Designing a minibinder against Escherichia coli YehS

This site on YehS, an uncharacterized protein from Escherichia coli, mixes nonpolar side chains with lysines, arginines and exposed loop backbone. A binder has to cover the nonpolar surface while providing partners for the polar groups it takes out of water. All structures and binding effects described here come from computer modelling, not from measurement.

Target sequence: MLSNDILRSVRYILKANNNDLVRILALGNVEATAEQIAVWLRKEDEEGFQRCPDIVLSSFLNGLIYEKRGKDESAPALEPERRINNNIVLKKLRIAFSLKTDDILAILTEQQFRVSMPEITAMMRAPDHKNFRECGDQFLRYFLRGLAARQHVKKG

Starting binder, 72 residues: SKQILAYYLAQGNHKAMLKVLAETLAGEGVKMEFDDEDQQNAFLMAVMDKAIENGGDPTPEQIKEIYEKVKQ

This is the structural model for those sequences.
């Protein structure tokens, strides 16, 4: 998935405005204006669309971890990935939203996306592991949709 | 709460997680060893699920309990 699509989905999950996203991104050590955020939130077919850099999305997700879990000064700082994939996104989101492995399965099941616990566990492995599994675009889309559904009910 | 293990997992840094866990288990009198990579990953997943339940890194006692369950 494009980093723009992931950023838009997370904004929807959080019910965030552009200034909220600027604040979260700043927690991840990237300064951007609300206007730049608006550009990155555009769909690929919109006038003035610009690709959101992977490092910006990675930094944003690190900022979200800090906001949701607190910044632990005794731990090494979260360093942003220069290249991001769906597995990295899933790993960061599960931490930010405090999702146990069973919670990830439940989210996908609620969205009627067929997946097994071994498949989810395989997505969490190191990339050089013999049983590593790529997190597909459809898996991530359904995960983001299901996370939004849970978070919106939770915040009601 | 300490978030050392959560941050390493968010970066995919399993080596750093395992080093911290090995040091913690050694302090509990336990030598950390695994039969295969699948057992190692089961341990890492259970530790992280516990960190999520706690809202912070598991205690040394919790880490030892998880290790023993994975080894049985």
């Amino acid at each position: 998935m494009l980093s723009n699509d992931i950023l838009r989905s997370v904004r929807y999950i959080l019910k965030a405005n552009n200034n909220d996203l600027v604040r979260i991104l700043a927690l991840g050590n990237v300064e951007a204006t609300a206007e730049q955020i608006a550009v990155w939130l555009r769909k690929e077919d919109e006038e003035g669309f610009q690709r959101c850099p992977d490092i910006v999305l990675s930094s944003f997700l690190n900022g979200l971890i800090y906001e949701k879990r607190g910044k632990d000064e005794s731990a090494p700082a979260l360093e942003p990935e220069r290249r991001i994939n769906n597995n990295i996104v899933l790993k960061k989101l599960r931490i930010a939203f405090s999702l146990k492995t069973d919670d990830i399965l439940a989210i996908l099941t609620e969205q009627q996306f067929r997946v097994s616990m071994p498949e989810i566990t395989a997505m969490m492995r190191a990339p050089d592991h013999k049983n590593f599994r790529e997190c597909g675009d459809q898996f991530l889309r359904y995960f983001l949709r299901g996370l939004a559904a849970r978070q919106h009910v939770k915040k009601g | 709460s300490k978030q050392i293990l959560a941050y390493y997992l968010a970066q995919g840094n399993h080596k750093a997680m395992l080093k911290v866990l090995a040091e913690t288990l050694a302090g509990e009198g336990v030598k950390m060893e695994f039969d295969d990579e699948d057992q190692q990953n089961a341990f890492l997943m259970a530790v992280m699920d516990k960190a999520i339940e706690n809202g912070g890194d598991p205690t040394p006692e919790q880490i030892k309990e998880i290790y023993e369950k994975v080894k049985q």

Mutations are always in the binder, and every residue named with a number of 65 or above belongs to the target. Each variant is made from the current lead, initially the starting design, and compared with it.

Gln11→Tyr, in helix 1, is computed to be strongly unfavorable. Glutamine lies against target Leu78, whereas tyrosine meets Ile88, Lys91 and Pro127. The binder shifts, and its Gln3 loses hydrogen bonds to Arg69 and Asp72, suggesting that the ring does not fit the original arrangement.

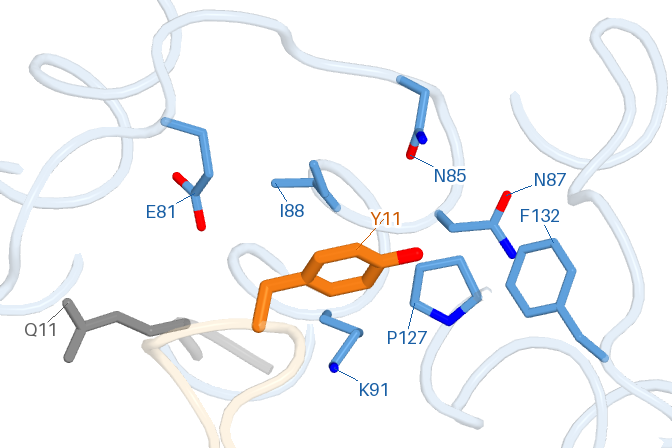
Gln11→Tyr near target Ile88, Lys91 and Pro127, with the old side chain gray, the new one orange and target residues blue. Only one of the repeated predictions is pictured each time, with dashes for its possible hydrogen bonds; the text follows the consensus of the predictions, so the two can differ.

Ile4→Lys in helix 1, with Glu37→His and Ile52→Tyr in helix 3, gives a large predicted loss. The original residues touch target Ala75, His129 and the Ser98–Lys100 stretch, respectively. The variant cannot be placed reliably on the target, so there are no new contacts to explain the loss.

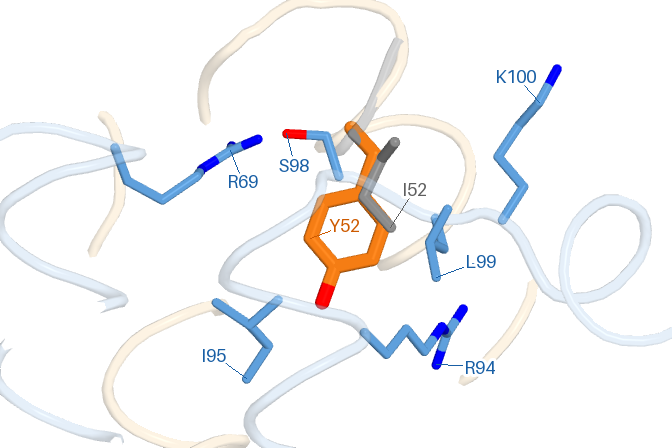
Ile52→Tyr beside target Ser98, Leu99 and Lys100.

Gln3→Lys in the N-terminal loop, with Tyr8→Glu and Ala10→Glu in helix 1, makes a far poorer predicted binder. In the lead, Gln3 hydrogen-bonds to target Arg69, Tyr8 rests on Pro76, and the Ala10 backbone bonds to Lys92. Lysine near Arg69 could be repelled, but the modelled placement is again too uncertain to establish a cause.

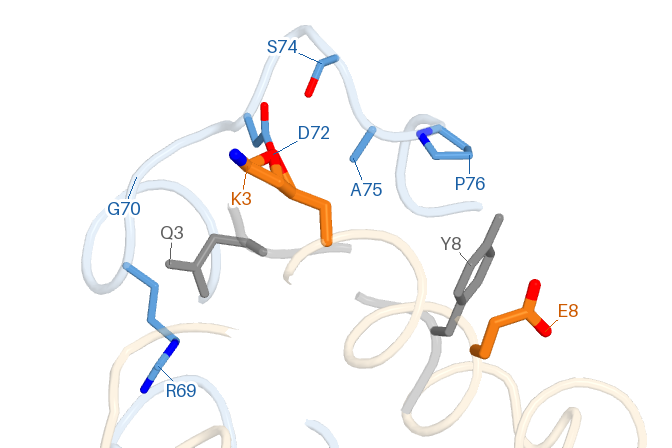
Gln3→Lys and Tyr8→Glu with target Arg69, Asp72 and Pro76.

With Gln3→Asn and the helix 3 mutations Gln40→Glu and Met48→Ile, the modelled interaction gets stronger. The shorter Asn3 keeps the hydrogen bonds to target Arg69 and Asp72. Glu40 grazes His129, where glutamine had no steady partner, and Ile48 only brushes Arg94 and Ile95, loosening methionine's contact with the latter. New hydrogen bonds elsewhere, including binder His14 to Lys91, may contribute. No single mutation can be credited, and all three enter the current lead.

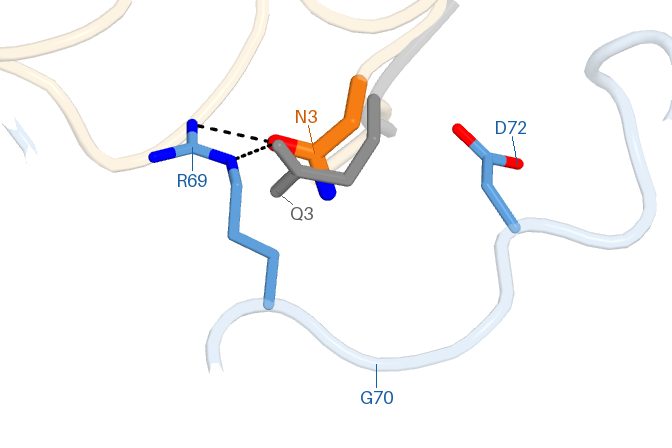
Gln3→Asn with target Arg69, Gly70 and Asp72.

Combining Gly12→Tyr, in the loop after helix 1, with Ile48→Phe and Ala51→Tyr in helix 3 is computed to be very unfavorable. Each ring turns a marginal contact into a fuller one: Tyr12 around target Asn87 and Ile88, Phe48 on Arg94 and Ile95, and Tyr51 on Arg69. However, binder Asn3 loses its bonds to Arg69 and Asp72, so the added bulk may displace more useful interactions.

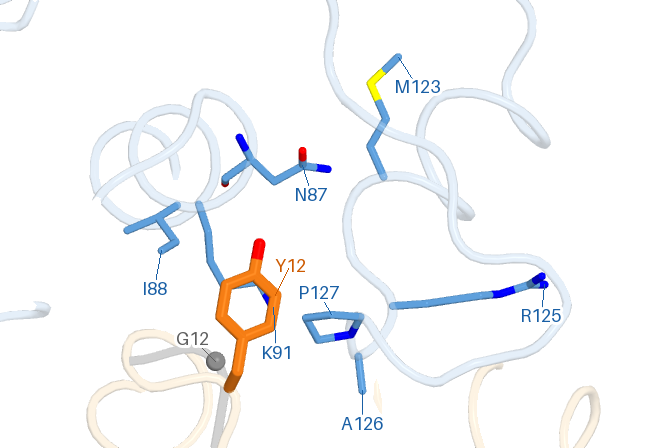
Gly12→Tyr among target Asn87, Ile88, Lys91 and Pro127.

Glu37→Trp weakens the modelled interaction. Glutamate forms a salt bridge with target Arg125 and a hydrogen bond to the Lys130 backbone, while tryptophan simply lies against Asp128 and His129. The indole's surface apparently cannot compensate for removing a carboxylate from this basic loop.

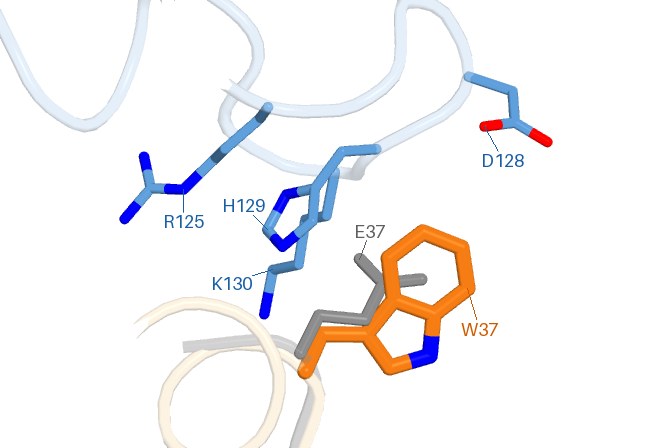
Glu37→Trp beside target Arg125, Asp128, His129 and Lys130.

Leu9→Phe in helix 1, with Glu40→Gln and Met45→Glu in helix 3, brings a slight predicted gain. Leucine touches target Ile95, and phenylalanine also reaches Lys91, Arg94 and Met124. Glu45 keeps methionine's contact with Met124, gives up Thr121 and adds a salt bridge to Arg94. Position 40 still only grazes His129. Both the broader packing and the charge pair could help, and this variant becomes the current lead.

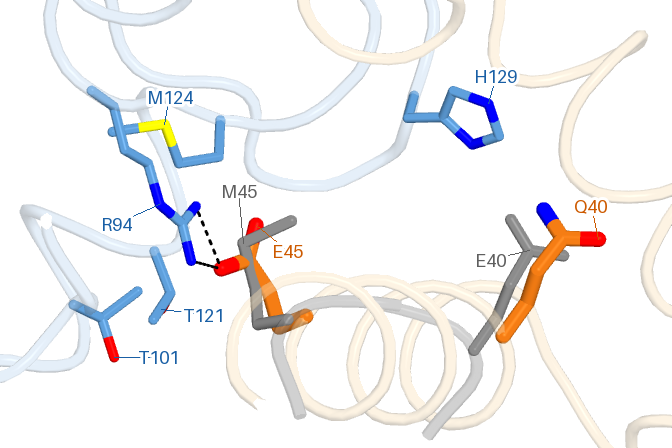
Met45→Glu and Glu40→Gln with target Arg94, Met124 and His129.

Restoring the acid with Gln40→Glu alone is computed to be slightly favorable. The glancing contact with target His129 becomes a hydrogen bond, and binder Asn41 gains one to the same histidine. Carboxylate may be the better acceptor here, although Glu40 lacked this bond in an earlier lead. The mutation is carried forward.

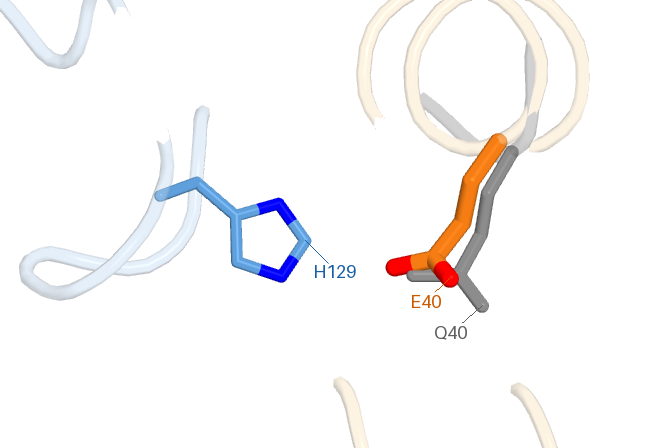
Gln40→Glu with target His129.

Next door in helix 3, Asn41→Gln yields a poorer predicted binder. The longer amide still lies against target Arg125 but loses the hydrogen bond to His129, and binder Ala10 and His14 also lose contacts. One extra methylene probably puts the amide out of position.

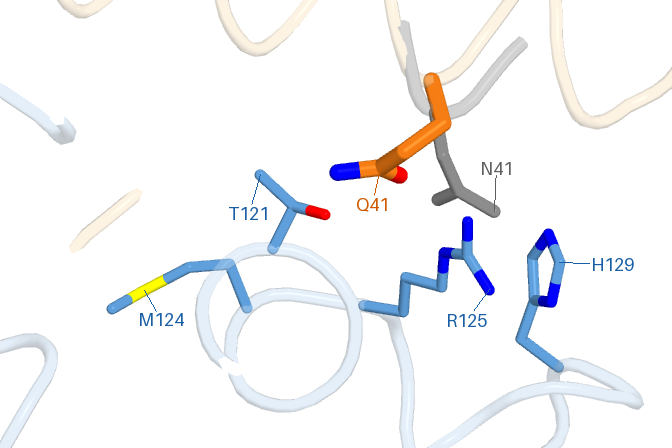
Asn41→Gln near target Arg125 and His129.

The reversion Phe9→Leu produces a slight predicted loss. Leucine retains target Lys91, Arg94 and Ile95 but no longer reaches Met124, and binder His14 loses its bond to Lys91. This isolates a modest advantage for phenylalanine, plausibly because its ring spans more of the patch.

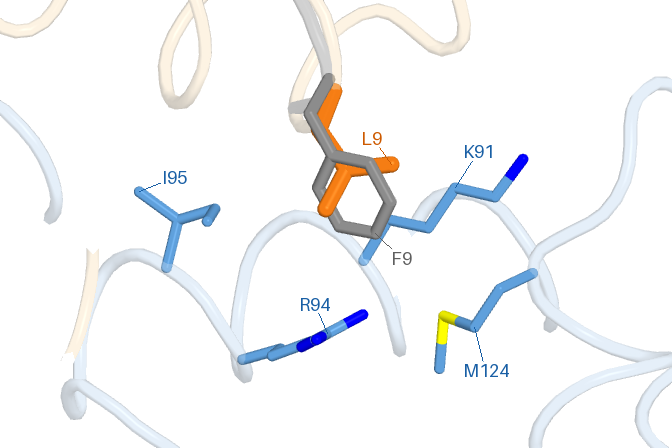
Phe9→Leu with target Lys91, Arg94, Ile95 and Met124.

When helix 1 takes Tyr7→Met, Phe9→Tyr and Ala10→Leu together, the modelled interaction gets much weaker. Met7 lacks tyrosine's contacts with target Ile65 and Tyr66 and its hydrogen bond to the Gly70 backbone. Tyr9 bonds to Lys91 and Arg94 but leaves Met124, while Leu10 touches more residues but loses the backbone bond to Lys92. Removing Tyr7 is a plausible cause, though the three effects cannot be separated.

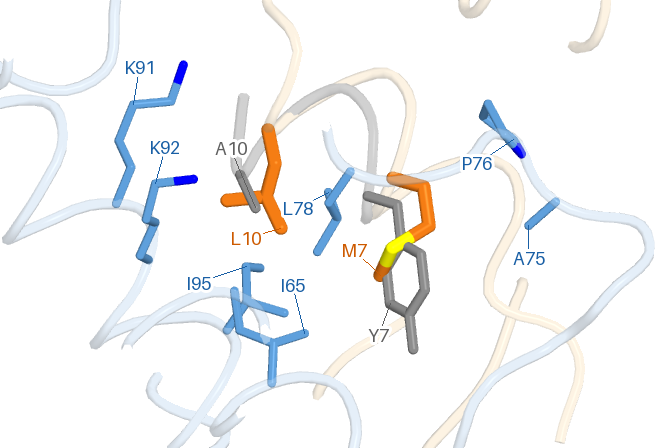
Tyr7→Met and Ala10→Leu with target Ile65, Leu78, Lys92 and Ile95.

His14→Met, in helix 2, leaves predicted binding essentially unchanged. Histidine hydrogen-bonds to target Lys91 and the Met124 backbone and rests on Arg125 and Ala126, whereas methionine only skims this area. The contacts do not explain why that costs so little. The current lead keeps histidine.

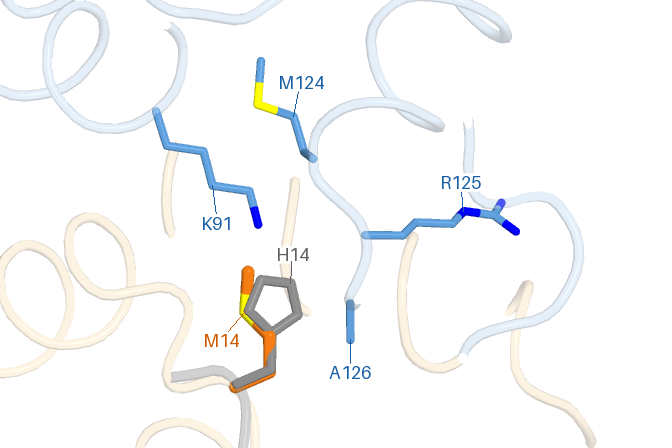
His14→Met near target Lys91, Met124, Arg125 and Ala126.

Lys2→His in the N-terminal loop, together with Tyr8→Trp and Glu40→Leu, is computed to be about neutral. His2 turns a faint contact with target Ser74 into a hydrogen bond, Trp8 sits on Pro76 as tyrosine does, and Leu40 gives up the bond to His129. Gains and losses may cancel, and none of these mutations is kept.

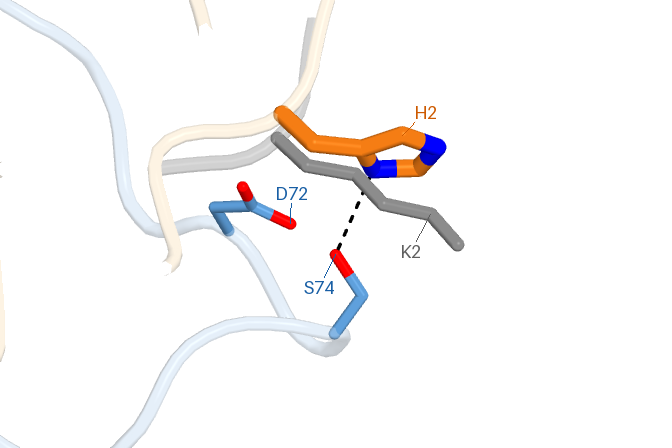
Lys2→His with target Asp72 and Ser74.

Ile4→Glu makes a slightly better predicted binder and is retained. Isoleucine touches target Ala75 and Pro76, and glutamate only Pro76. The acid forms no salt bridge, so the benefit may be indirect: binder Tyr7 and Gln11 gain hydrogen bonds to the backbones of Asp72 and Glu79, respectively.

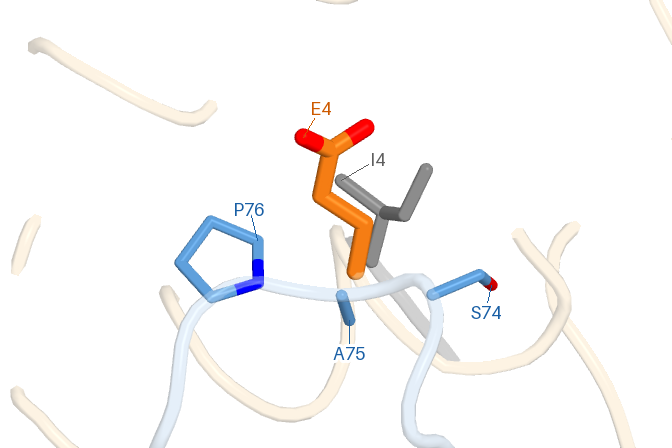
Ile4→Glu beside target Ser74, Ala75 and Pro76.

The best design overall carries Gln3→Asn, Ile4→Glu, Leu9→Phe, Gln40→Glu, Met45→Glu and Met48→Ile. It is a far better predicted binder than the start, and its interface is modelled with confidence.

Final sequence: SKNELAYYFAQGNHKAMLKVLAETLAGEGVKMEFDDEDQENAFLEAVIDKAIENGGDPTPEQIKEIYEKVKQ

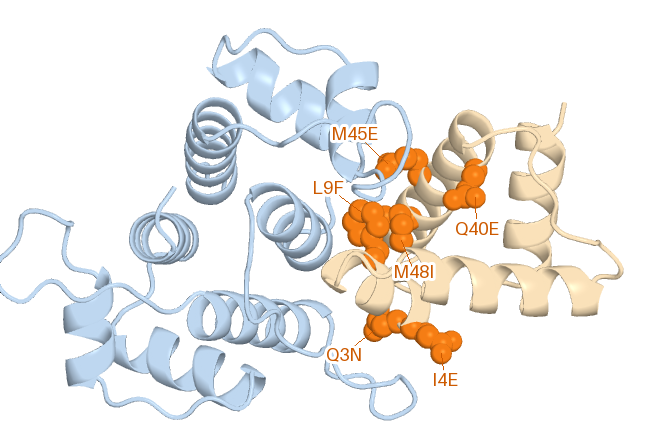
The final complex, with the target pale blue, the binder pale orange and side chains that differ from the start as orange spheres.

For this target, the predictions favor a helix 1 that supplies aromatic packing, with Tyr7 against target Ile65, Tyr66 and Leu78, and Phe9 across Ile95 and Met124. Around these, the best design has amides at positions 3 and 11 that hydrogen-bond to the target, and a small alanine at 10.

On helix 3, the predictions favor acids facing the target's basic residues: Glu37 and Asp38 at the Arg125–Lys130 loop, Glu45 and Asp49 at Arg94, and Glu53 at Lys100, with Ile52 packed alongside. Positions 38, 49 and 53 were never varied, so their roles rest on contacts alone. Target His129 is best matched by the short amide of Asn41 and, more marginally, by Glu40, while position 14 tolerates methionine. The predictions argue against large rings at 11 or 37, a longer amide at 41, and adding several bulky residues whose new contacts come at the expense of existing hydrogen bonds.